# Fitting a nanobody to a strand and its neighbouring helices

How does a binder hold a surface that mixes greasy side chains, acidic groups and polar backbone? Covering hydrocarbon is usually favourable, but each polar group stripped of water needs a new partner. That was the problem posed by this patch of helix, strand and loop on an unannotated protein from an Actinomycetes bacterium.

The target: MELRQGPPQLGSSQVRGRGLLVAMTIEQIFDTLAVRLISENVSGLSLKINWHFTDMSGTADERWLLGLSHRTLYSVQGRNDEKAQATLTMARSTLISIIIQETTFLDEIGKGSIVIDGDATALLTIFGNLDAFPNSFNIVEP

The starting nanobody: DVQLQESGGGLVQAGGSLRLSCAASGSTLSNSYVGWWRQAPGKEREFVARINNAGKITLADSVKGRFTISIDSAENTLALQMNRLKPEDTAVYYCFALNKHPYWGQGTQVTVSS

The two are predicted to dock like this:
């Protein structure tokens, strides 16, 4: 048996950076957030945020649910939960730009690139408890 | 940096009206996510009214039909008109704004006597 390793795995060669990150699926992006969750800070919290990706219309990725329960972030493709505390409307490309540290979540809310429908304080609770990875949601000093 | 200052609180008899105002400096309230929250003694802070960053207004069920929220862009102020006040509306009312950062005001006391 023969395995072909060569250039077709450029996506795995991480050294290029931006191209690989732009290819990430929404599921992979949410998994990255789940790894960053500071679980001891969110004991007893149960929150849900709907995501509506405006540039994914007509695909399975148009809507996602991101939930916090039992100190764990989970995500569900294609789900919209009417009991969620908030719905975020944004482009997938905007989410990528945040992940690769070209912008921040708060900056895009301020620009209107991310529209919040519902309880923004629930959103801040989730993002304010992500690990100190440098491009984290900035809720610094009032 | 953004500062939010509430005004217009006070003592009013049940059935009366008050108008709260929240003046913002350091940031423009238009296109911001803004709102009013309140906290009564011994209770958790609760949502009252908001205008999201696309201009959609939402009111808590307990105040629908009695309260109105608005932004005065020229004055850069957020207002809460409170009509037909009830003793249950007694609380400290806080202005909240989210633009580049989340900001809370220091609060203004509203007391509704029976």
């Amino acid at each position: 048996m023969e395995l072909r390793q060569g250039p077709p795995q450029l996506g795995s060669s991480q050294v290029r950076g931006r191209g690989l990150l732009v290819a990430m699926t929404i599921e992979q992006i949410f998994d990255t957030l789940a790894v960053r969750l500071i679980s001891e800070n969110v004991s007893g919290l149960s929150l849900k945020i709907n995501w509506h990706f405006t540039d994914m219309s007509g695909t399975a990725d148009e809507r996602w649910l991101l939930g916090l329960s039992h100190r764990t972030l989970y995500s569900v493709q294609g789900r919209n939960d009417e009991k969620a505390q908030a719905t975020l409307t944004m482009a997938r490309s905007t989410l990528i730009s945040i992940i690769i540290q070209e912008t921040t979540f708060l900056d895009e809310i301020g620009k209107g690139s991310i529209v919040i429908d519902g309880d923004a304080t629930a959103l801040l609770t989730i993002f304010g408890n992500l690990d100190a990875f440098p491009n984290s949601f900035n809720i610094v000093e009032p | 940096d953004v500062q939010l200052q509430e005004s217009g609180g006070g003592l009013v008899q049940a059935g009366g009206s008050l108008r709260l105002s929240c003046a913002a400096s350091g940031s423009t309230l238009s296109n911001s996510y803004v709102g009013w929250w309140r906290q009564a003694p011994g209770k958790e802070r609760e949502f009252v009214a908001r205008i999201n960053n696309a201009g959609k207004i939402t009111l808590a069920d307990s105040v629908k039909g009695r309260f109105t929220i608005s932004i005065d862009s020229a004055e850069n102020t957020l207002a809460l008109q409170m009509n037909r006040l009830k003793p249950e509306d007694t609380a400290v009312y806080y202005c909240f704004a989210l633009n580049k950062h989340p900001y809370w005001g220091q609060g203004t006391q509203v007391t509704v006597s029976s």

Residues were numbered sequentially along each chain, without an antibody scheme. A script chose the swaps and applied them to the best design so far, the baseline. All structures and binding changes came from computer prediction, and none was measured in the lab.

At the start, the binder's CDR2 loop lay along target residues Ile114 to Gly118. Its CDR1 residue Tyr33 reached the target's Ile116 and Ala120, while CDR3 covered the target's helical Leu106, Ile109 and Leu124.

## R50S+N52H+A54G

In this variant, the predicted interaction with the target was strengthened. Binder Ser50 kept arginine's hydrogen bond to the target's Gly118 backbone. His52 likewise kept asparagine's bond to the backbone of target Ile116, and added packing against that residue and Val115, which binder Gly54 now only grazed.

Elsewhere, binder Asn53 lost its bonds to the target backbone, but binder Phe47 met target Gly118 and Asp119, and the binder's Lys56 backbone bonded to target Asp117. No single swap could take the credit, and all three entered the baseline.

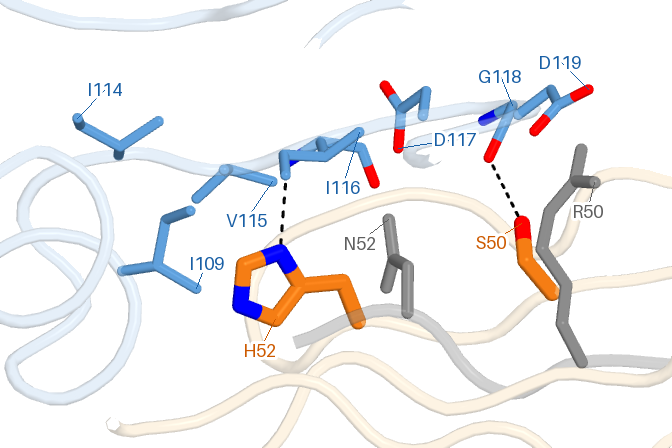
N52H and R50S beside target Ile109 and Ile114 to Asp119, with old side chains gray, new ones orange and target residues blue. Here and below, any dashes link polar atoms that lie close in one sampled model; some don't hold up in repeat predictions, and the text doesn't count them.

## N31R+Y33R+L98Y

These swaps were predicted to render the binder far less potent at binding than the baseline, and it could not be placed reliably. Binder Tyr33 had bonded to the backbone of target Gly118 and Ala120, Leu98 had nestled among the target's helices, and Asn31 had only brushed target Gly110. Disturbing either of the first two plausibly mattered.

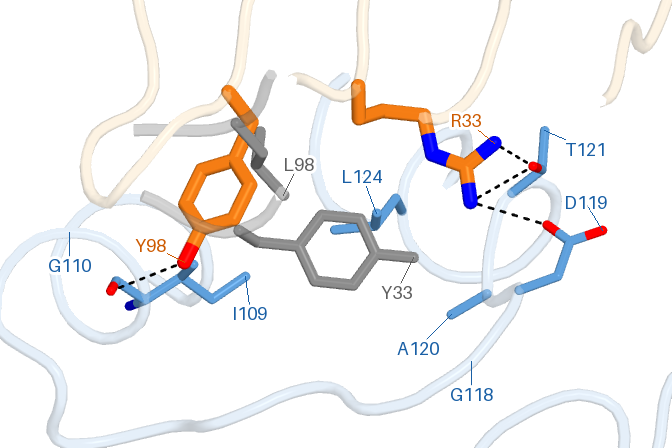
L98Y and Y33R near target Ile109, Gly118, Ala120 and Leu124.

## P102A

The binder with P102A was predicted to outbind the baseline. The CDR3 proline had hardly reached target Leu106 and Leu124. Alanine instead rested against target Ile139 and formed a backbone-to-backbone hydrogen bond with Val140. Proline lacks an amide hydrogen and restricts the chain, so replacing it may have allowed this pairing. The swap was kept.

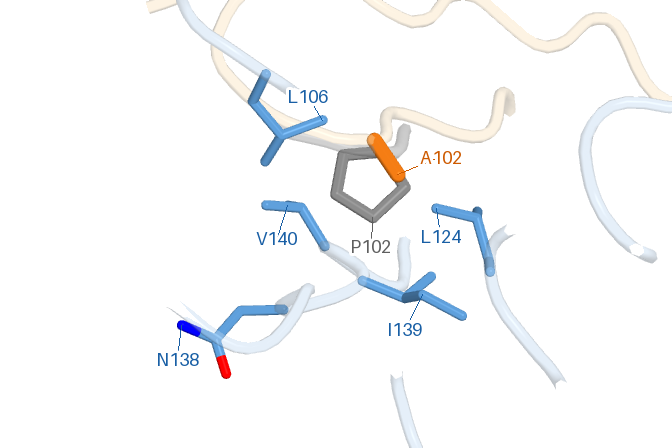
P102A with target Leu106, Leu124 and Asn138 to Val140.

## H52N+K56R+T58K

With these CDR2 swaps, expected affinity decreased sharply. Binder Asn52 still bonded to target Ile116 but lacked histidine's packing. Arg56 lost the hydrogen bond to target Asp117, and Lys58 lost threonine's bond to the target's Gly118 backbone. Extra positive charge near the target's aspartates apparently did not compensate.

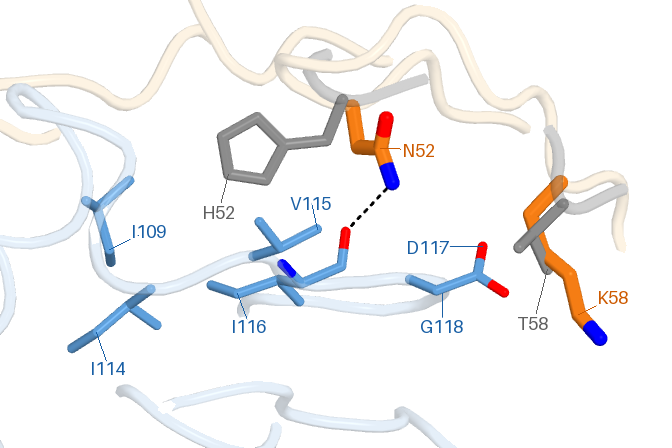
H52N and T58K along target Ile114 to Gly118.

## Y33P

Modelling suggested that, upon Y33P, the binder lost much of its affinity, and no dependable pose emerged. Tyrosine had lain against target Ile116, Gly118 and Ala120 while bonding to the backbone there. Proline offered neither the reach nor the hydroxyl, and may also have distorted CDR1.

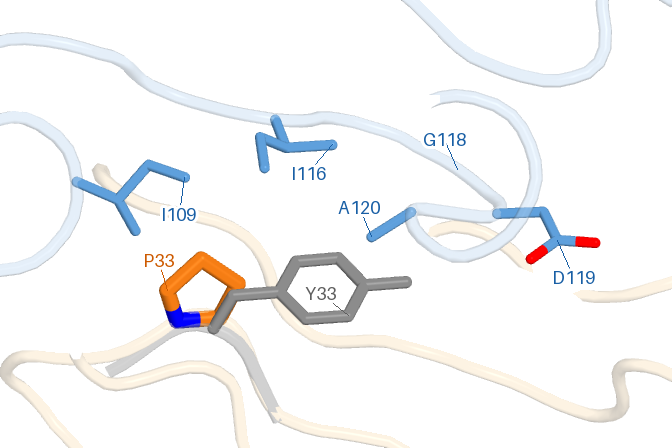
Y33P laid onto the baseline pose, near target Ile116, Gly118 and Ala120.

## H52G+N99Y

In this design, the computed interaction was greatly weakened. Binder Gly52 gave up histidine's packing and hydrogen bond on the target strand, and the binder's Lys56 backbone released target Asp117. Binder Tyr99 met target Gly110, and binder Asn53 regained bonds to the target backbone, but these gains fell short. The missing histidine was the likelier cause.

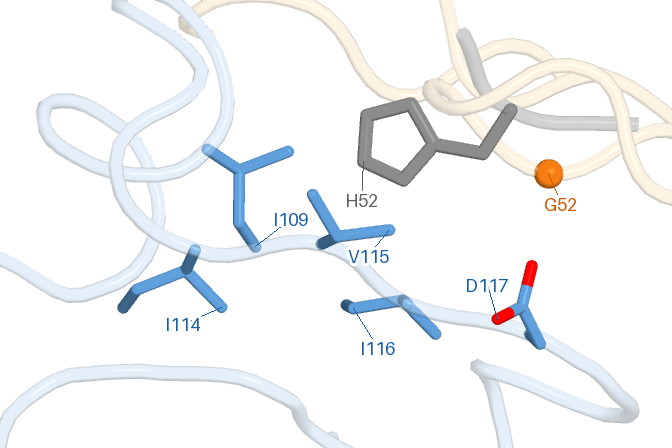
H52G beside target Val115, Ile116 and Asp117.

## S50R

Restoring arginine was predicted to leave the binder far less potent at binding. Serine had bonded to the target's Gly118 backbone, whereas this design found no convincing placement. Arginine had made that same bond in the starting nanobody, so perhaps the interface had since settled into an arrangement with no room for it.

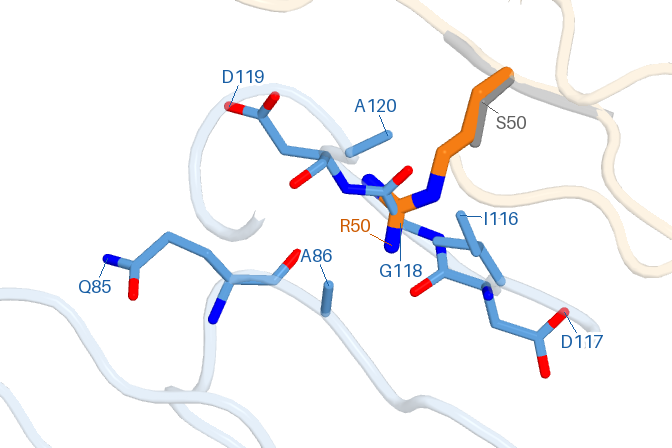
S50R laid onto the baseline pose, near target Gln85, Ala86 and Ile116 to Ala120.

## S50A+H52F

The binder with S50A+H52F badly underperformed the baseline in the prediction, and its position was uncertain. Both CDR2 swaps roughly preserved size but removed side-chain atoms able to hydrogen-bond to the backbone of target Gly118 and Ile116. Shape alone seemed insufficient, though the two effects were not separated.

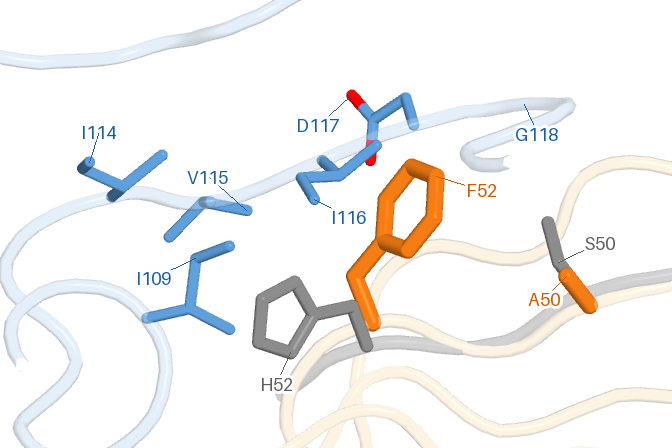
H52F and S50A laid onto the baseline pose, along target Ile114 to Gly118.

## T58I+K100E

With this pair, predicted affinity fell steeply, leaving no trustworthy pose. Isoleucine lacked the hydroxyl with which binder Thr58 could bond to target Gly118. In CDR3, glutamate replaced a lysine that had skimmed target Leu106 and Asp107, possibly bringing like charges together. Either swap could have been responsible.

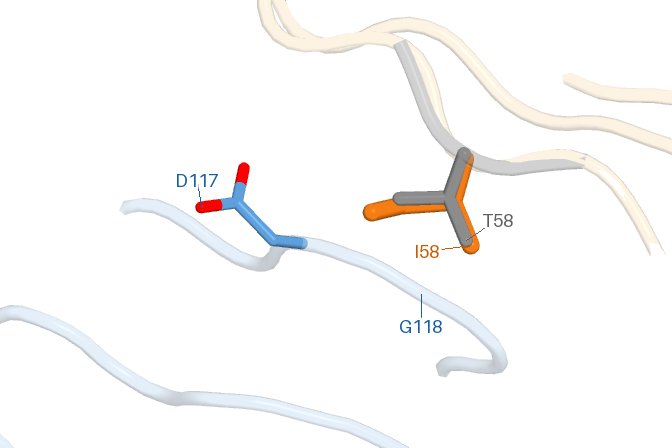
T58I laid onto the baseline pose, beside target Asp117 and Gly118.

## K56L

Modelling indicated that K56L cost the binder a great deal of affinity. Leucine still touched target Asp117, but the hydrogen bond from the binder's backbone disappeared, as did binder Tyr33's packing on target Gly118. Lysine's charge may have helped position CDR2 beside the aspartate.

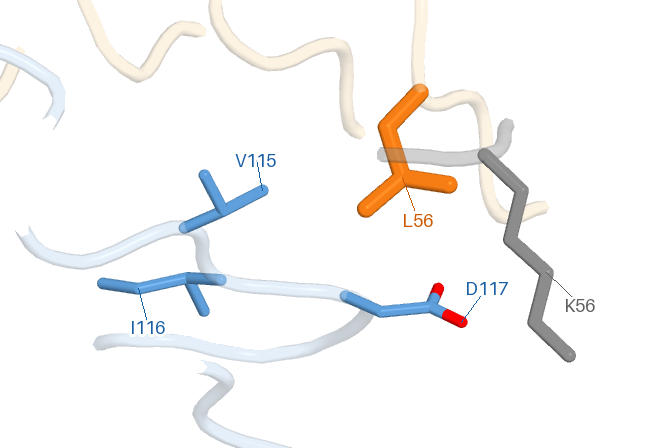
K56L beside target Val115, Ile116 and Asp117.

## F96M+N99Y

In this CDR3 variant, the modelled interaction was strengthened. Binder Phe96 had grazed target Leu124, and methionine grazed target Thr121 instead. Binder Asn99 had brushed target Leu106 and Gly110, while tyrosine made no consistent contact. Binder Tyr33 also stopped packing against target Gly118. These contacts did not explain the gain, but both swaps joined the baseline.

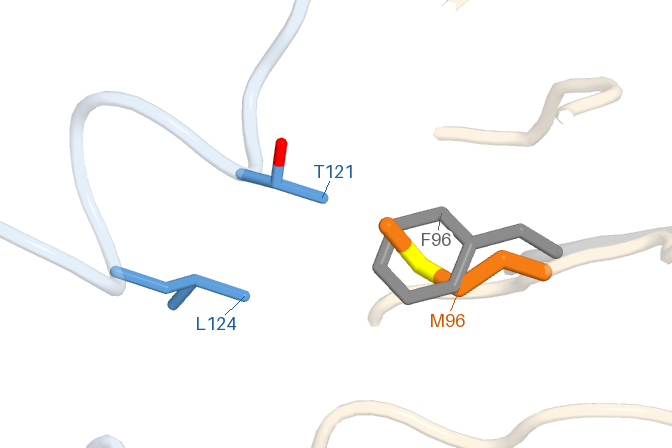
F96M near target Thr121 and Leu124.

## S50L+L98D

This pair was expected to make the binder much less potent at binding, and no reliable complex formed. Binder Leu50 could not supply serine's hydroxyl to target Gly118, while binder Asp98 put a charge where leucine had touched target Leu106. Both were plausible mismatches.

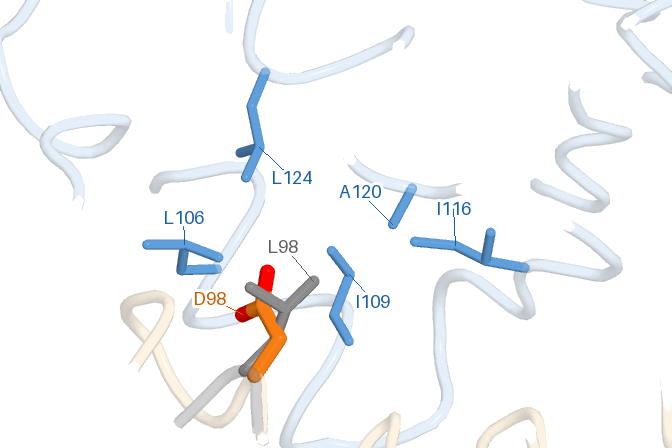
L98D laid onto the baseline pose, among target Leu106, Ile109 and Leu124.

## N53D

The binder with N53D fell far short of the baseline in predicted binding and had no well-defined pose. Asn53 in CDR2 had only skirted target Val115, so direct contacts offered little explanation. A negative charge may have been unwelcome near the target's backbone carbonyls.

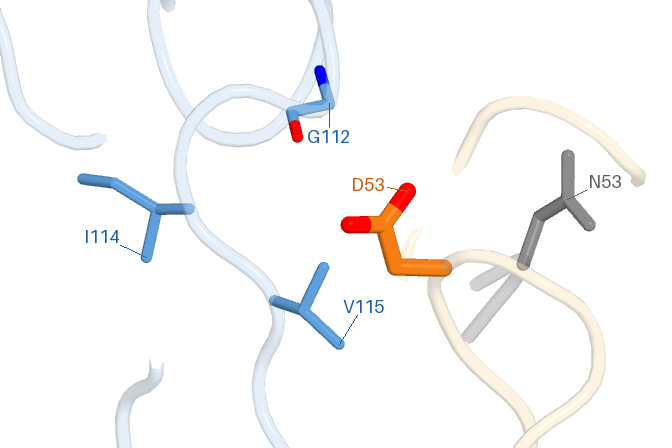
N53D laid onto the baseline pose, near target Gly112, Ile114 and Val115.

## Y33M

With Y33M, computed affinity dropped heavily, and the binder's placement became unreliable. Methionine could in principle cover target Ile116 and Ala120, but it could not reproduce tyrosine's hydrogen bonds. Together with the proline result, this suggested a need for the ring, its hydroxyl or both.

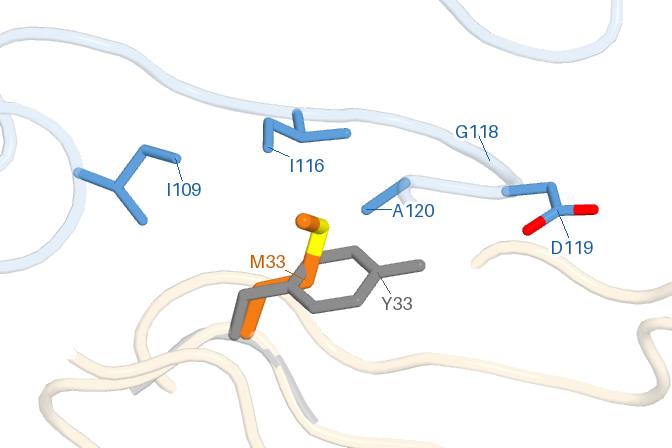
Y33M laid onto the baseline pose, near target Ile116, Gly118 and Ala120.

## G55V

Modelling suggested that the binder lost affinity upon G55V. The CDR2 glycine had lightly touched target Val115 and Asp117, while valine made no lasting contact. Binder Lys56 gained packing and a salt bridge with target Asp117 but lost its backbone hydrogen bond. Glycine may have permitted a loop shape worth more than the ion pair.

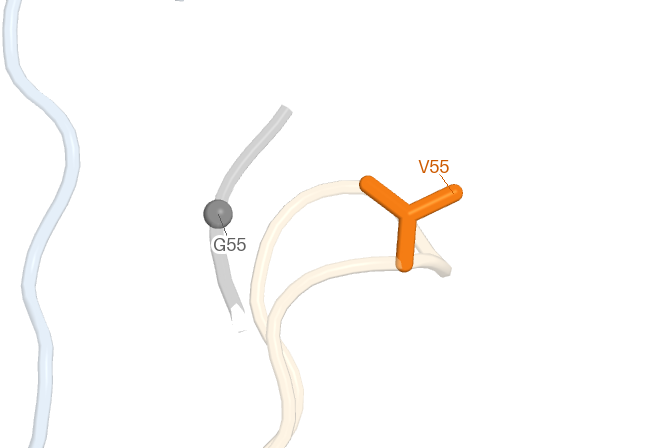
G55V, with the earlier binder laid onto the new pose.

## L98I

In the L98I variant, the predicted interaction was essentially preserved. Isoleucine kept CDR3's contact with target Leu106 and added Ile109, with which binder His52 also gained packing and a hydrogen bond. Either aliphatic side chain seemed to suit this greasy patch. The extra contacts brought no clear advantage, and the baseline kept leucine.

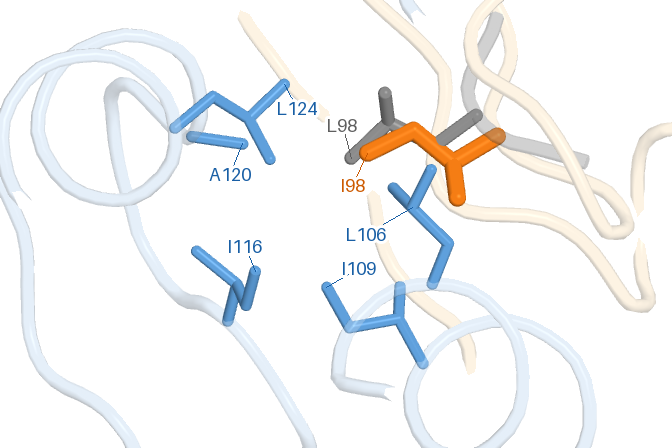
L98I among target Leu106, Ile109 and Leu124.

## N53D+L98Q+Y103A

These swaps were predicted to render the binder far less potent at binding, with no credible pose. Binder Gln98 brought a polar group to target Leu106, and binder Ala103 removed a ring that had rested on target Val140. N53D had been very damaging alone, so the cost of its companions remained unknown.

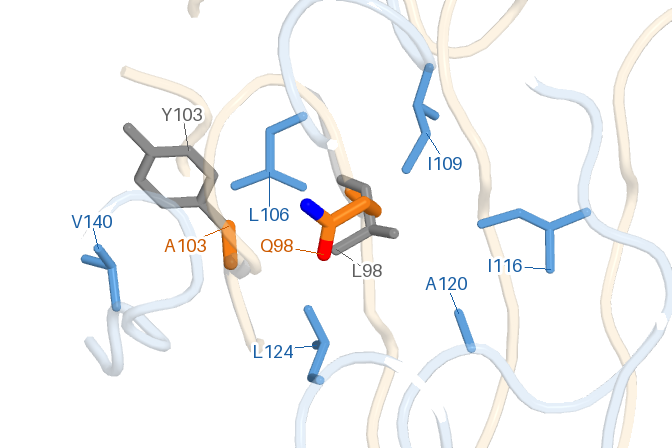
L98Q and Y103A laid onto the baseline pose, near target Leu106, Ile109 and Val140.

## R50S+N52H+A54G+F96M+N99Y+P102A

The best design combined these six swaps, and its predicted binding was far better than that of the starting nanobody.

Its sequence: DVQLQESGGGLVQAGGSLRLSCAASGSTLSNSYVGWWRQAPGKEREFVASIHNGGKITLADSVKGRFTISIDSAENTLALQMNRLKPEDTAVYYCMALYKHAYWGQGTQVTVSS

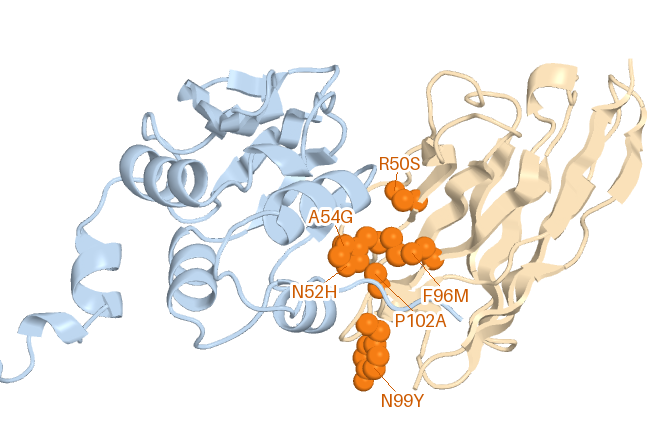
The whole final complex, with the target pale blue, the binder pale orange and side chains that differ from the start as orange spheres.

So what did this target want? The predictions favoured side chains able to hydrogen-bond to its backbone from Ile116 to Ala120. On the binder, that meant polar rings at Tyr33 and His52 and small hydroxyl groups at Ser50 and Thr58, although positions 52 and 58 were changed only alongside others. They also favoured binder Gly55 and Lys56, and every design seen to lose the bond from position 56 to target Asp117 fared worse.

Around that core, the predictions favoured leucine or isoleucine at binder position 98, against target Leu106, and alanine over proline at 102. The binder's stretch from His101 to Trp104 lay along target Ile139 to Glu141, pairing backbones with Val140, while its framework Trp37 and Phe47 covered target Asp119. Binder Met96 and Tyr99 helped as a pair, for unclear reasons.

The designs to avoid, by these predictions, were those that replaced binder Tyr33, put bulk at 50 or 55, placed an acid at 53, or stripped CDR2 of the polar groups facing the target's backbone.